# Designing an antibody against serine O-acetyltransferase

The binder covers a patch of loops on bacterial serine O-acetyltransferase, where isoleucines lie among negatively charged aspartates. Nothing here has been assayed: the structures and all effects on binding are model predictions.

Target sequence: MGKNTVFSHKGLGVVIGHDTIIGDNCKILHNVTIGGRAGIRANPIIGDNVLIGAGAILLGDIIIGNNVKIGAGSVVVKDIPNNQVVVGNPAKPIKK

Starting antibody Fv: VH: QVQLVQSGAELKKPGASVKLSCKASGYTFDNEFISWVKQATGQGLEWIGEIILMIDRAYYNEKFKGRATLTADKSTSTAYMELRSLRSEDSAVYFCARRKRRRPSDIWGTGTTVTVSS VL: DIQMTQSPSSLSASVGDRVTITCKASDHIDDRLAWYQQKPGQAPRLLISGASTLATGVPSRFSGSGTGKDYTLTISSLQPEDFATYYCQQYSPPYSTFGGGTKVEIK

The two are predicted to dock like this:
Amino acid sequence: MGKNTVFSHKGLGVVIGHDTIIGDNCKILHNVTIGGRAGIRANPIIGDNVLIGAGAILLGDIIIGNNVKIGAGSVVVKDIPNNQVVVGNPAKPIKK
Amino acid sequence: QVQLVQSGAELKKPGASVKLSCKASGYTFDNEFISWVKQATGQGLEWIGEIILMIDRAYYNEKFKGRATLTADKSTSTAYMELRSLRSEDSAVYFCARRKRRRPSDIWGTGTTVTVSS
Amino acid sequence: DIQMTQSPSSLSASVGDRVTITCKASDHIDDRLAWYQQKPGQAPRLLISGASTLATGVPSRFSGSGTGKDYTLTISSLQPEDFATYYCQQYSPPYSTFGGGTKVEIK
């Protein structure tokens, strides 16, 4: 657990898999799930300054880059490069 | 040709610091992990730590936490390990090694010898 | 903080012998287990990844097996060039641990 990483609403409904790595200055909203995928025992690695929107689901052996914003309800099953904003199921970058 | 070129031998006194370099060539430096491994004379391999280049974040064996610092410079394709407050027990060969996620270290440097003596 | 217990610490064997080296993990490592060969004065060389996958250029007399916590490296017919020290490694991110090593000496 990184420095200054916070859970909105005292972590209400947040489920985080054992040995998940979360960097510094992250904000994790309520009802977020971070865990493994069926058949894969590697949990996500989350960088610094990441915002994880309410109800988002992050699964499997993935790396979330620094300064990423994950929209509410998004399903993330692939790596997200630094400085991206992603939404949807499956999560994809927002068009400019 | 993929390789890791390590800096030359270091002779240090107790209490000093050393900063070792590991320069990558022949592959993309920013998508992999660089591990550092210690081997004292006649002893086994000891994992020091690893830097995840994509997020510039390092993880350490608890034994080295607080004394070792892993960094990287993507513009020069070079990883660094600094070891502070050196003691005689730090005399060893130090290897850097590259691995891809979900895979073990497949590319190794030839090692840098560090000797700590009064 | 997964610990790797490697045995034996050393062994002597003749050319042609079958050699077996074991590693036990203190917790499940999902087959994220590697084996390395190291000769004096050299960097380690990857032999096996994923507990059982032979690395490129490694002779077929080397094999890996096991799952969960218990893993084995086998050399089916020891050759003179196999005199070396062998290490297992668990590599579950972000942390890694080596076994203590097994020195294989040719009689």

H: and L: mark the binder's heavy and light chains, each numbered sequentially; target residues have no prefix. Each mutant is built on and compared with the template, the best design so far.

## H:L53P, L:S92K

Q: What do a proline in CDR-H2 and a lysine in CDR-L3 bring?

A: The predicted effect is positive, and this mutant becomes the template. Neither original residue has a stable target contact, nor does H:P53. L:K92 grazes D19, so charge attraction may help. Nearby, H:F33 gains I45, H:M54 gains D79, and H:I55 trades G47 for I63. Neither swap can be credited alone.

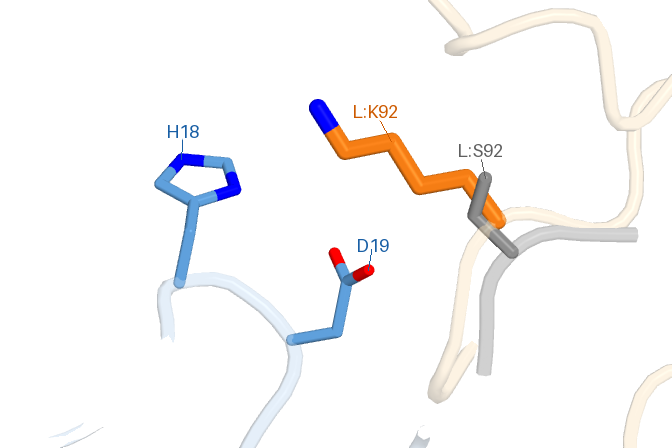
L:S92K near H18 and D19, with the old binder overlaid on the new pose (old side chain gray, new orange, target blue). Dashes in these pictures mark polar contacts in a single prediction; the discussion ignores those that don't recur across predictions.

## H:I52W, H:I55V, H:R101G, H:R102K

Q: What if two CDR-H2 side chains change size while two CDR-H3 arginines are replaced?

A: This is expected to reduce affinity sharply, and the model cannot place the binder reliably. In the template, the isoleucines cover I45, I63 and G65, while the arginines pair with D79 and D61. Disturbing either group could be responsible.

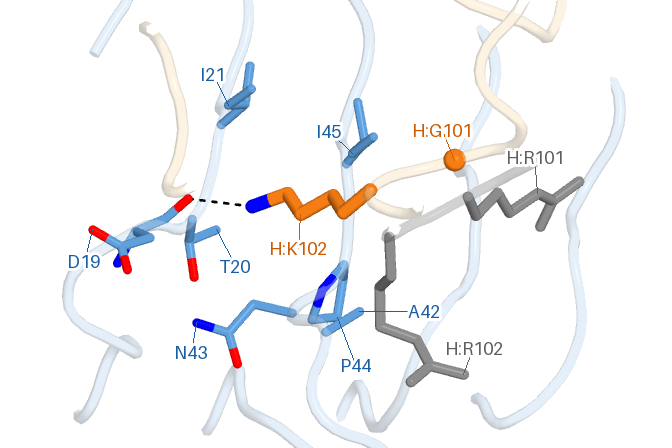
H:R102K and H:R101G, with target residues including D19, I21, N43 and I45.

## H:F33I, H:K100L, H:R101G, L:Y95S

Q: How does the binder fare with two fewer aromatic rings and two fewer positive charges?

A: The swaps are expected to enhance affinity and are carried forward. H:F33 rests on I45 and I63, whereas H:I33 only brushes I45. H:G101 gives up the arginine's salt bridge to D79 and, like H:L100, just reaches D61. L:S95 makes no lasting contact.

These contacts hardly explain a gain, which may come from resettling: H:M54 adds a backbone hydrogen bond to N82, and H:I55 settles against G47 and N66.

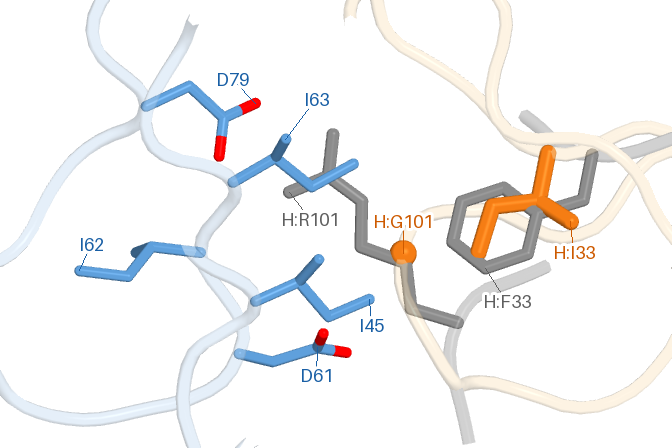
H:R101G and H:F33I beside I45, D61, I63 and D79.

## H:R102A, L:D30E, L:R32K, L:P93D

Q: What follows from an alanine in CDR-H3 alongside three light-chain swaps?

A: The predicted effect is strongly negative. H:R102 hydrogen-bonds to the backbones of D19, N43 and P44 and lies against I21, A42, I45 and D61. Alanine keeps only its backbone bond to D61, a likely source of the loss. L:K32 and L:D93 also lose their predecessors' hold on D19, and a new salt bridge from L:E30 to R41 does not compensate.

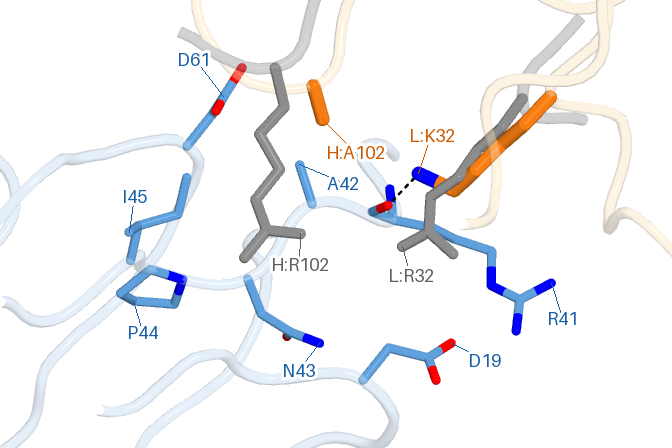
H:R102A and L:R32K among D19, R41, N43, P44 and D61.

## H:I52T, H:L100I

Q: What happens when an isoleucine becomes threonine and a leucine becomes isoleucine?

A: The pair is expected to reduce affinity. H:I52 spans I45 and I63, but the smaller, more polar threonine retains only I63. Either residue at H:100 merely skims D61, so lost hydrophobic contact at H:52 is the likelier cause.

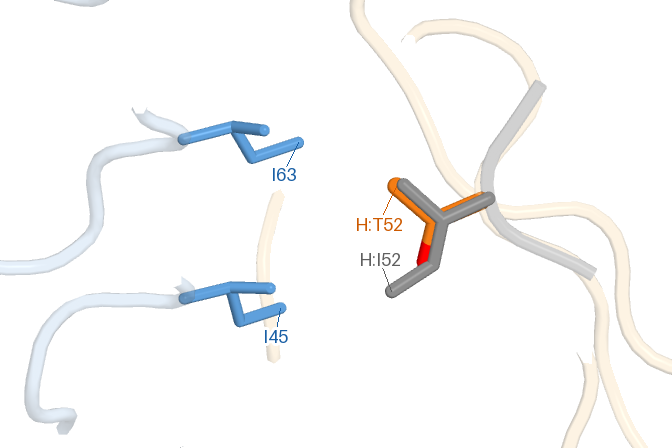
H:I52T next to I45 and I63.

## H:R57S, H:G101P, L:R32V, L:P93G

Q: What comes of replacing two arginines, adding one proline and removing another?

A: A large negative effect is predicted, with no dependable binding orientation. Serine and valine cannot reproduce the salt bridges from H:R57 to D48 and from L:R32 to D19. The proline swaps may also reshape both CDR3 loops.

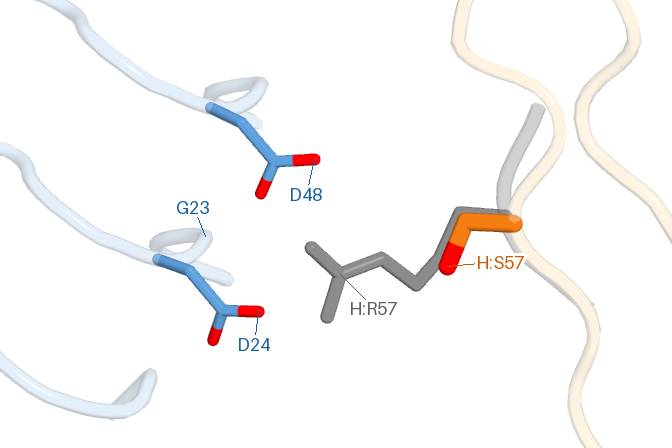
H:R57S near G23, D24 and D48, with the mutant overlaid on the template's pose.

## H:R102Q, L:D30E, L:A55Q, L:K92Y

Q: How does glutamine at H:102 do, together with a swap in each light-chain CDR?

A: The mutant is expected to reduce affinity greatly. Glutamine keeps the hydrogen bonds to D19 and N43 but loses P44, I21 and D61, perhaps because it is shorter and uncharged. L:Y92 gains contact with D19, L:E30 only grazes R41, and L:Q55 stays off the target.

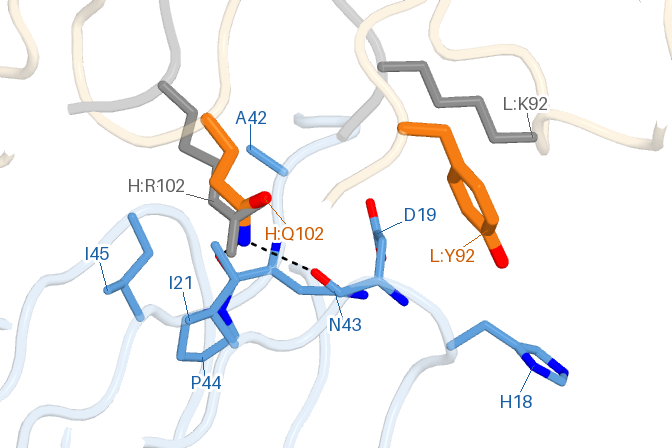
H:R102Q and L:K92Y with H18, D19, N43 and I45.

## H:N31S, H:R57H, H:R102Y, L:D30F

Q: What if three charged side chains become rings, and an asparagine becomes serine?

A: The predicted effect is heavily negative, and the binder's placement is uncertain. Mostly neutral histidine is unlikely to preserve the H:R57 salt bridge to D48, and the H:R102 network is altered too. H:N31 and L:D30 have only marginal contacts to lose.

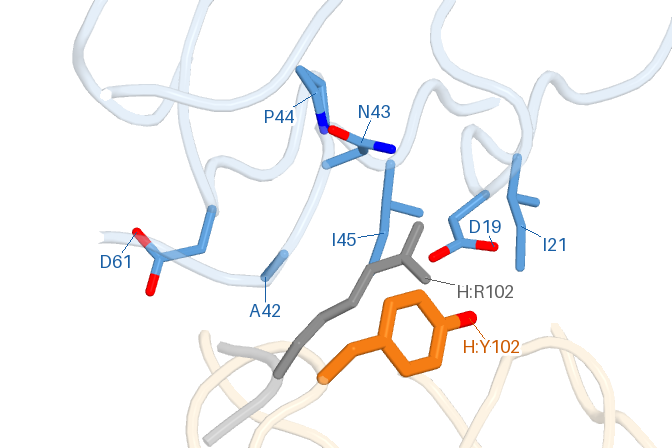
H:R102Y with D19, N43, P44 and D61.

## H:I33V, H:G101V, H:R103K, L:P93H

Q: What do two valines, a lysine and a histidine change?

A: They are expected to reduce affinity substantially. H:V101 meets D61 and I63 more fully than glycine does, and L:93 shifts from D19 to I21, while H:33 and H:103 lose their faint contacts. H:R102 comes away from A42 and I45, and H:I55 loses its backbone bond to N66. Added bulk may be displacing these neighbors.

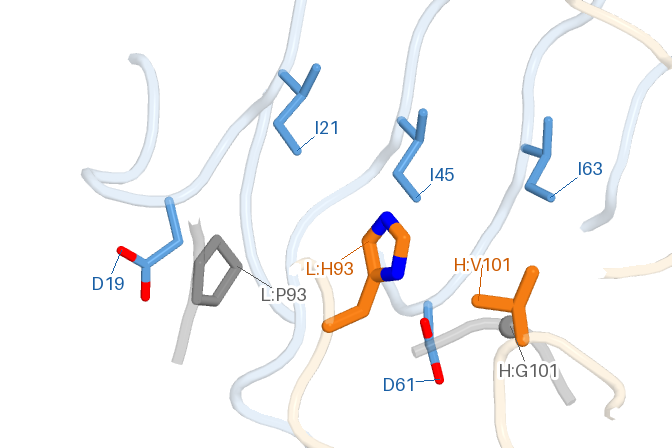
H:G101V and L:P93H near D19, I21, D61 and I63.

## H:F29E, H:Y59W, L:P93I, L:P94D

Q: What is the result of two larger hydrophobic side chains and two new acidic ones?

A: The predicted effect is positive, making this the template. L:I93 lies against I21 and I45, where proline rested on D19, and H:W59 keeps tyrosine's contact with I21. H:N31 also closes on I63 and D79. Neither acidic residue engages the target, so better coverage of the isoleucines is a plausible, though unisolated, explanation.

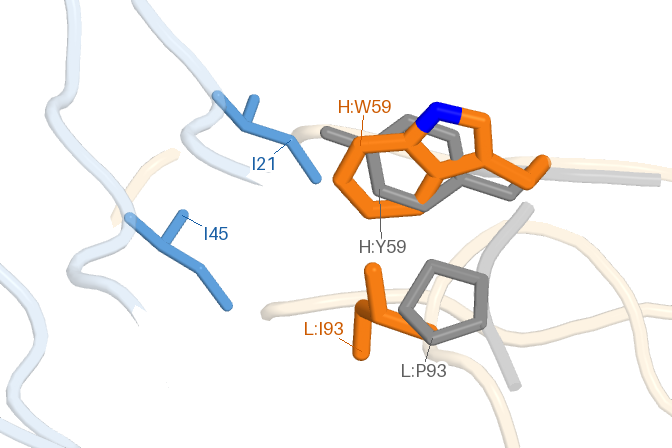
L:P93I and H:Y59W beside I21 and I45, with the old binder overlaid on the new pose.

## H:W59Y, L:K92Y

Q: What if tyrosine returns to H:59 and also enters L:92?

A: This is expected to reduce affinity. H:Y59 only brushes I21, which tryptophan covers, and H:N31 loses D79. L:Y92 gains packing on H18 and D19 and a hydrogen bond to H18, but removes a positive charge near D19. Either swap could account for the decline.

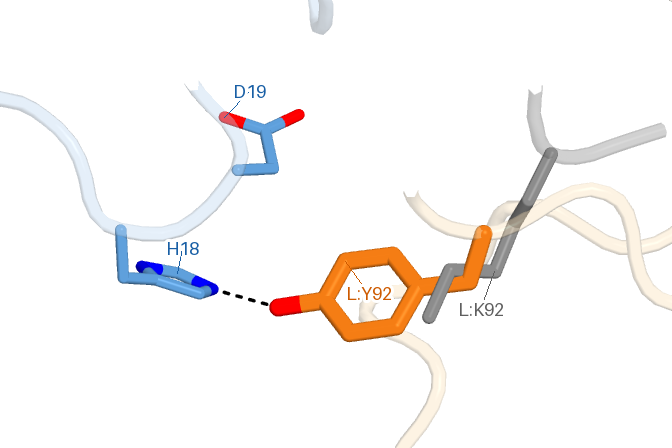
L:K92Y beside H18 and D19.

## H:N31H, H:R102Y

Q: How does tyrosine at H:102 fare with only a CDR-H1 histidine for company?

A: The predicted effect is negative. Tyrosine preserves much of arginine's network but loses the hydrogen bond to N43, the packing against D61 and the positive charge. H:H31 keeps asparagine's contacts and adds a hydrogen bond to D79, which points to H:102 as the probable cause.

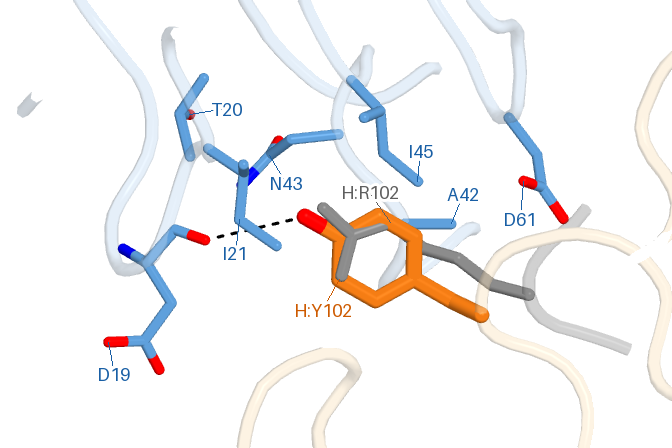
H:R102Y among D19, A42, N43, I45 and D61.

## H:I55V, H:R57N

Q: What do two shorter side chains in CDR-H2 do?

A: They are expected to reduce affinity severely, and no trustworthy complex emerges. In the template, H:I55 fits against G47, G65 and N66, while H:R57 pairs with D48. Valine has less reach and asparagine has no charge, so both attachments may suffer.

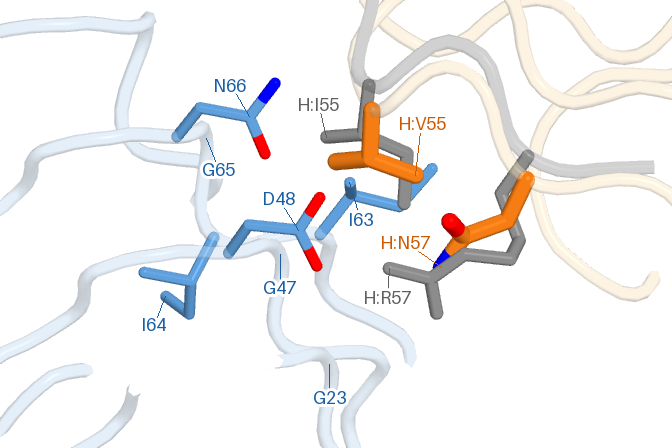
H:I55V and H:R57N with G47, D48, G65 and N66.

## H:I52V, H:R57Y, L:D30T, L:R32N

Q: What if three charged residues turn neutral and H:52 becomes valine?

A: The predicted effect is strongly negative, with the binding geometry left unresolved. The swaps remove the charges that pair H:R57 with D48 and L:D30 with R41. They also alter L:R32, which bonds to the R41 backbone, and trim the side chain spanning I45 and I63. Their individual costs cannot be separated.

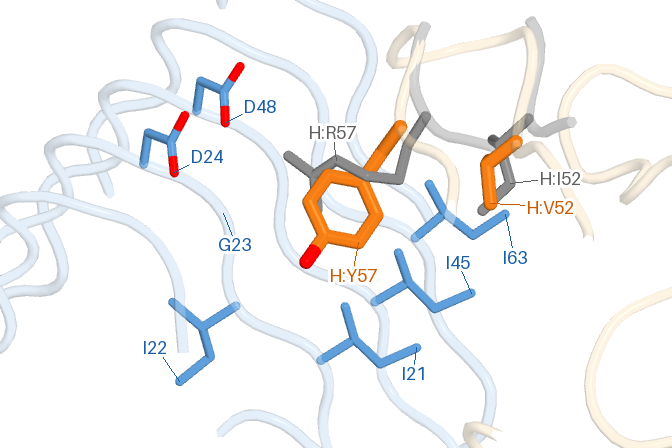
H:R57Y and H:I52V near D24, I45, D48 and I63.

## H:I52S, H:M54L, L:K92Q, L:I93Y

Q: How do paired swaps in CDR-H2 and CDR-L3 turn out?

A: Together they are expected to reduce affinity markedly. H:S52 loses I45 and scarcely reaches I63, while L:Y93 leaves I21 and I45 for glancing contact with H18 and D19. H:L54 keeps methionine's contacts and adds G65, and L:92 still grazes D19. Uncovering the target's isoleucines is the likeliest reason.

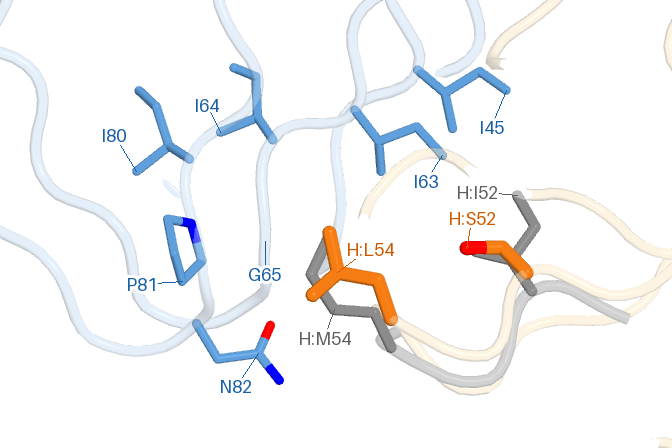
H:M54L and H:I52S with I45, I63, G65 and N82.

## The final design

The best design is the template formed by H:F29E, H:Y59W, L:P93I and L:P94D. It also carries H:L53P, L:S92K, H:F33I, H:K100L, H:R101G and L:Y95S. Relative to the start, the predicted effect is strongly positive, and the interface is modelled with confidence.

Final sequence: VH: QVQLVQSGAELKKPGASVKLSCKASGYTEDNEIISWVKQATGQGLEWIGEIIPMIDRAWYNEKFKGRATLTADKSTSTAYMELRSLRSEDSAVYFCARRLGRRPSDIWGTGTTVTVSS VL: DIQMTQSPSSLSASVGDRVTITCKASDHIDDRLAWYQQKPGQAPRLLISGASTLATGVPSRFSGSGTGKDYTLTISSLQPEDFATYYCQQYKIDSSTFGGGTKVEIK

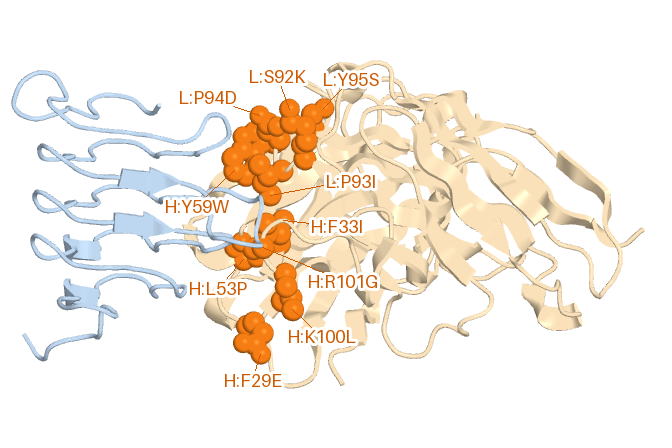
The final complex, with the target pale blue, the binder pale orange and side chains that differ from the start as orange spheres.

## What this target wants

The predictions favor hydrophobic cover over I21, I45 and I63, supplied by H:I52, H:M54, H:W59 and L:I93, with H:I55 fitted against G47, G65 and N66.

Around this they favor long, charged side chains at H:R102, which hydrogen-bonds to the backbones of D19 and N43, and at H:R57, which pairs with D48. L:D30 and L:R32 hold R41, and H:N31 rests on I63 and D79.

They argue against replacing either heavy-chain arginine: every mutant lacking H:R102 fares worse, and every one lacking H:R57 loses a reliable pose. They also disfavor resizing H:I52, shortening H:I55, replacing L:R32, and putting valine or proline in place of H:G101. Because the swaps always come in groups, each of these preferences remains an inference.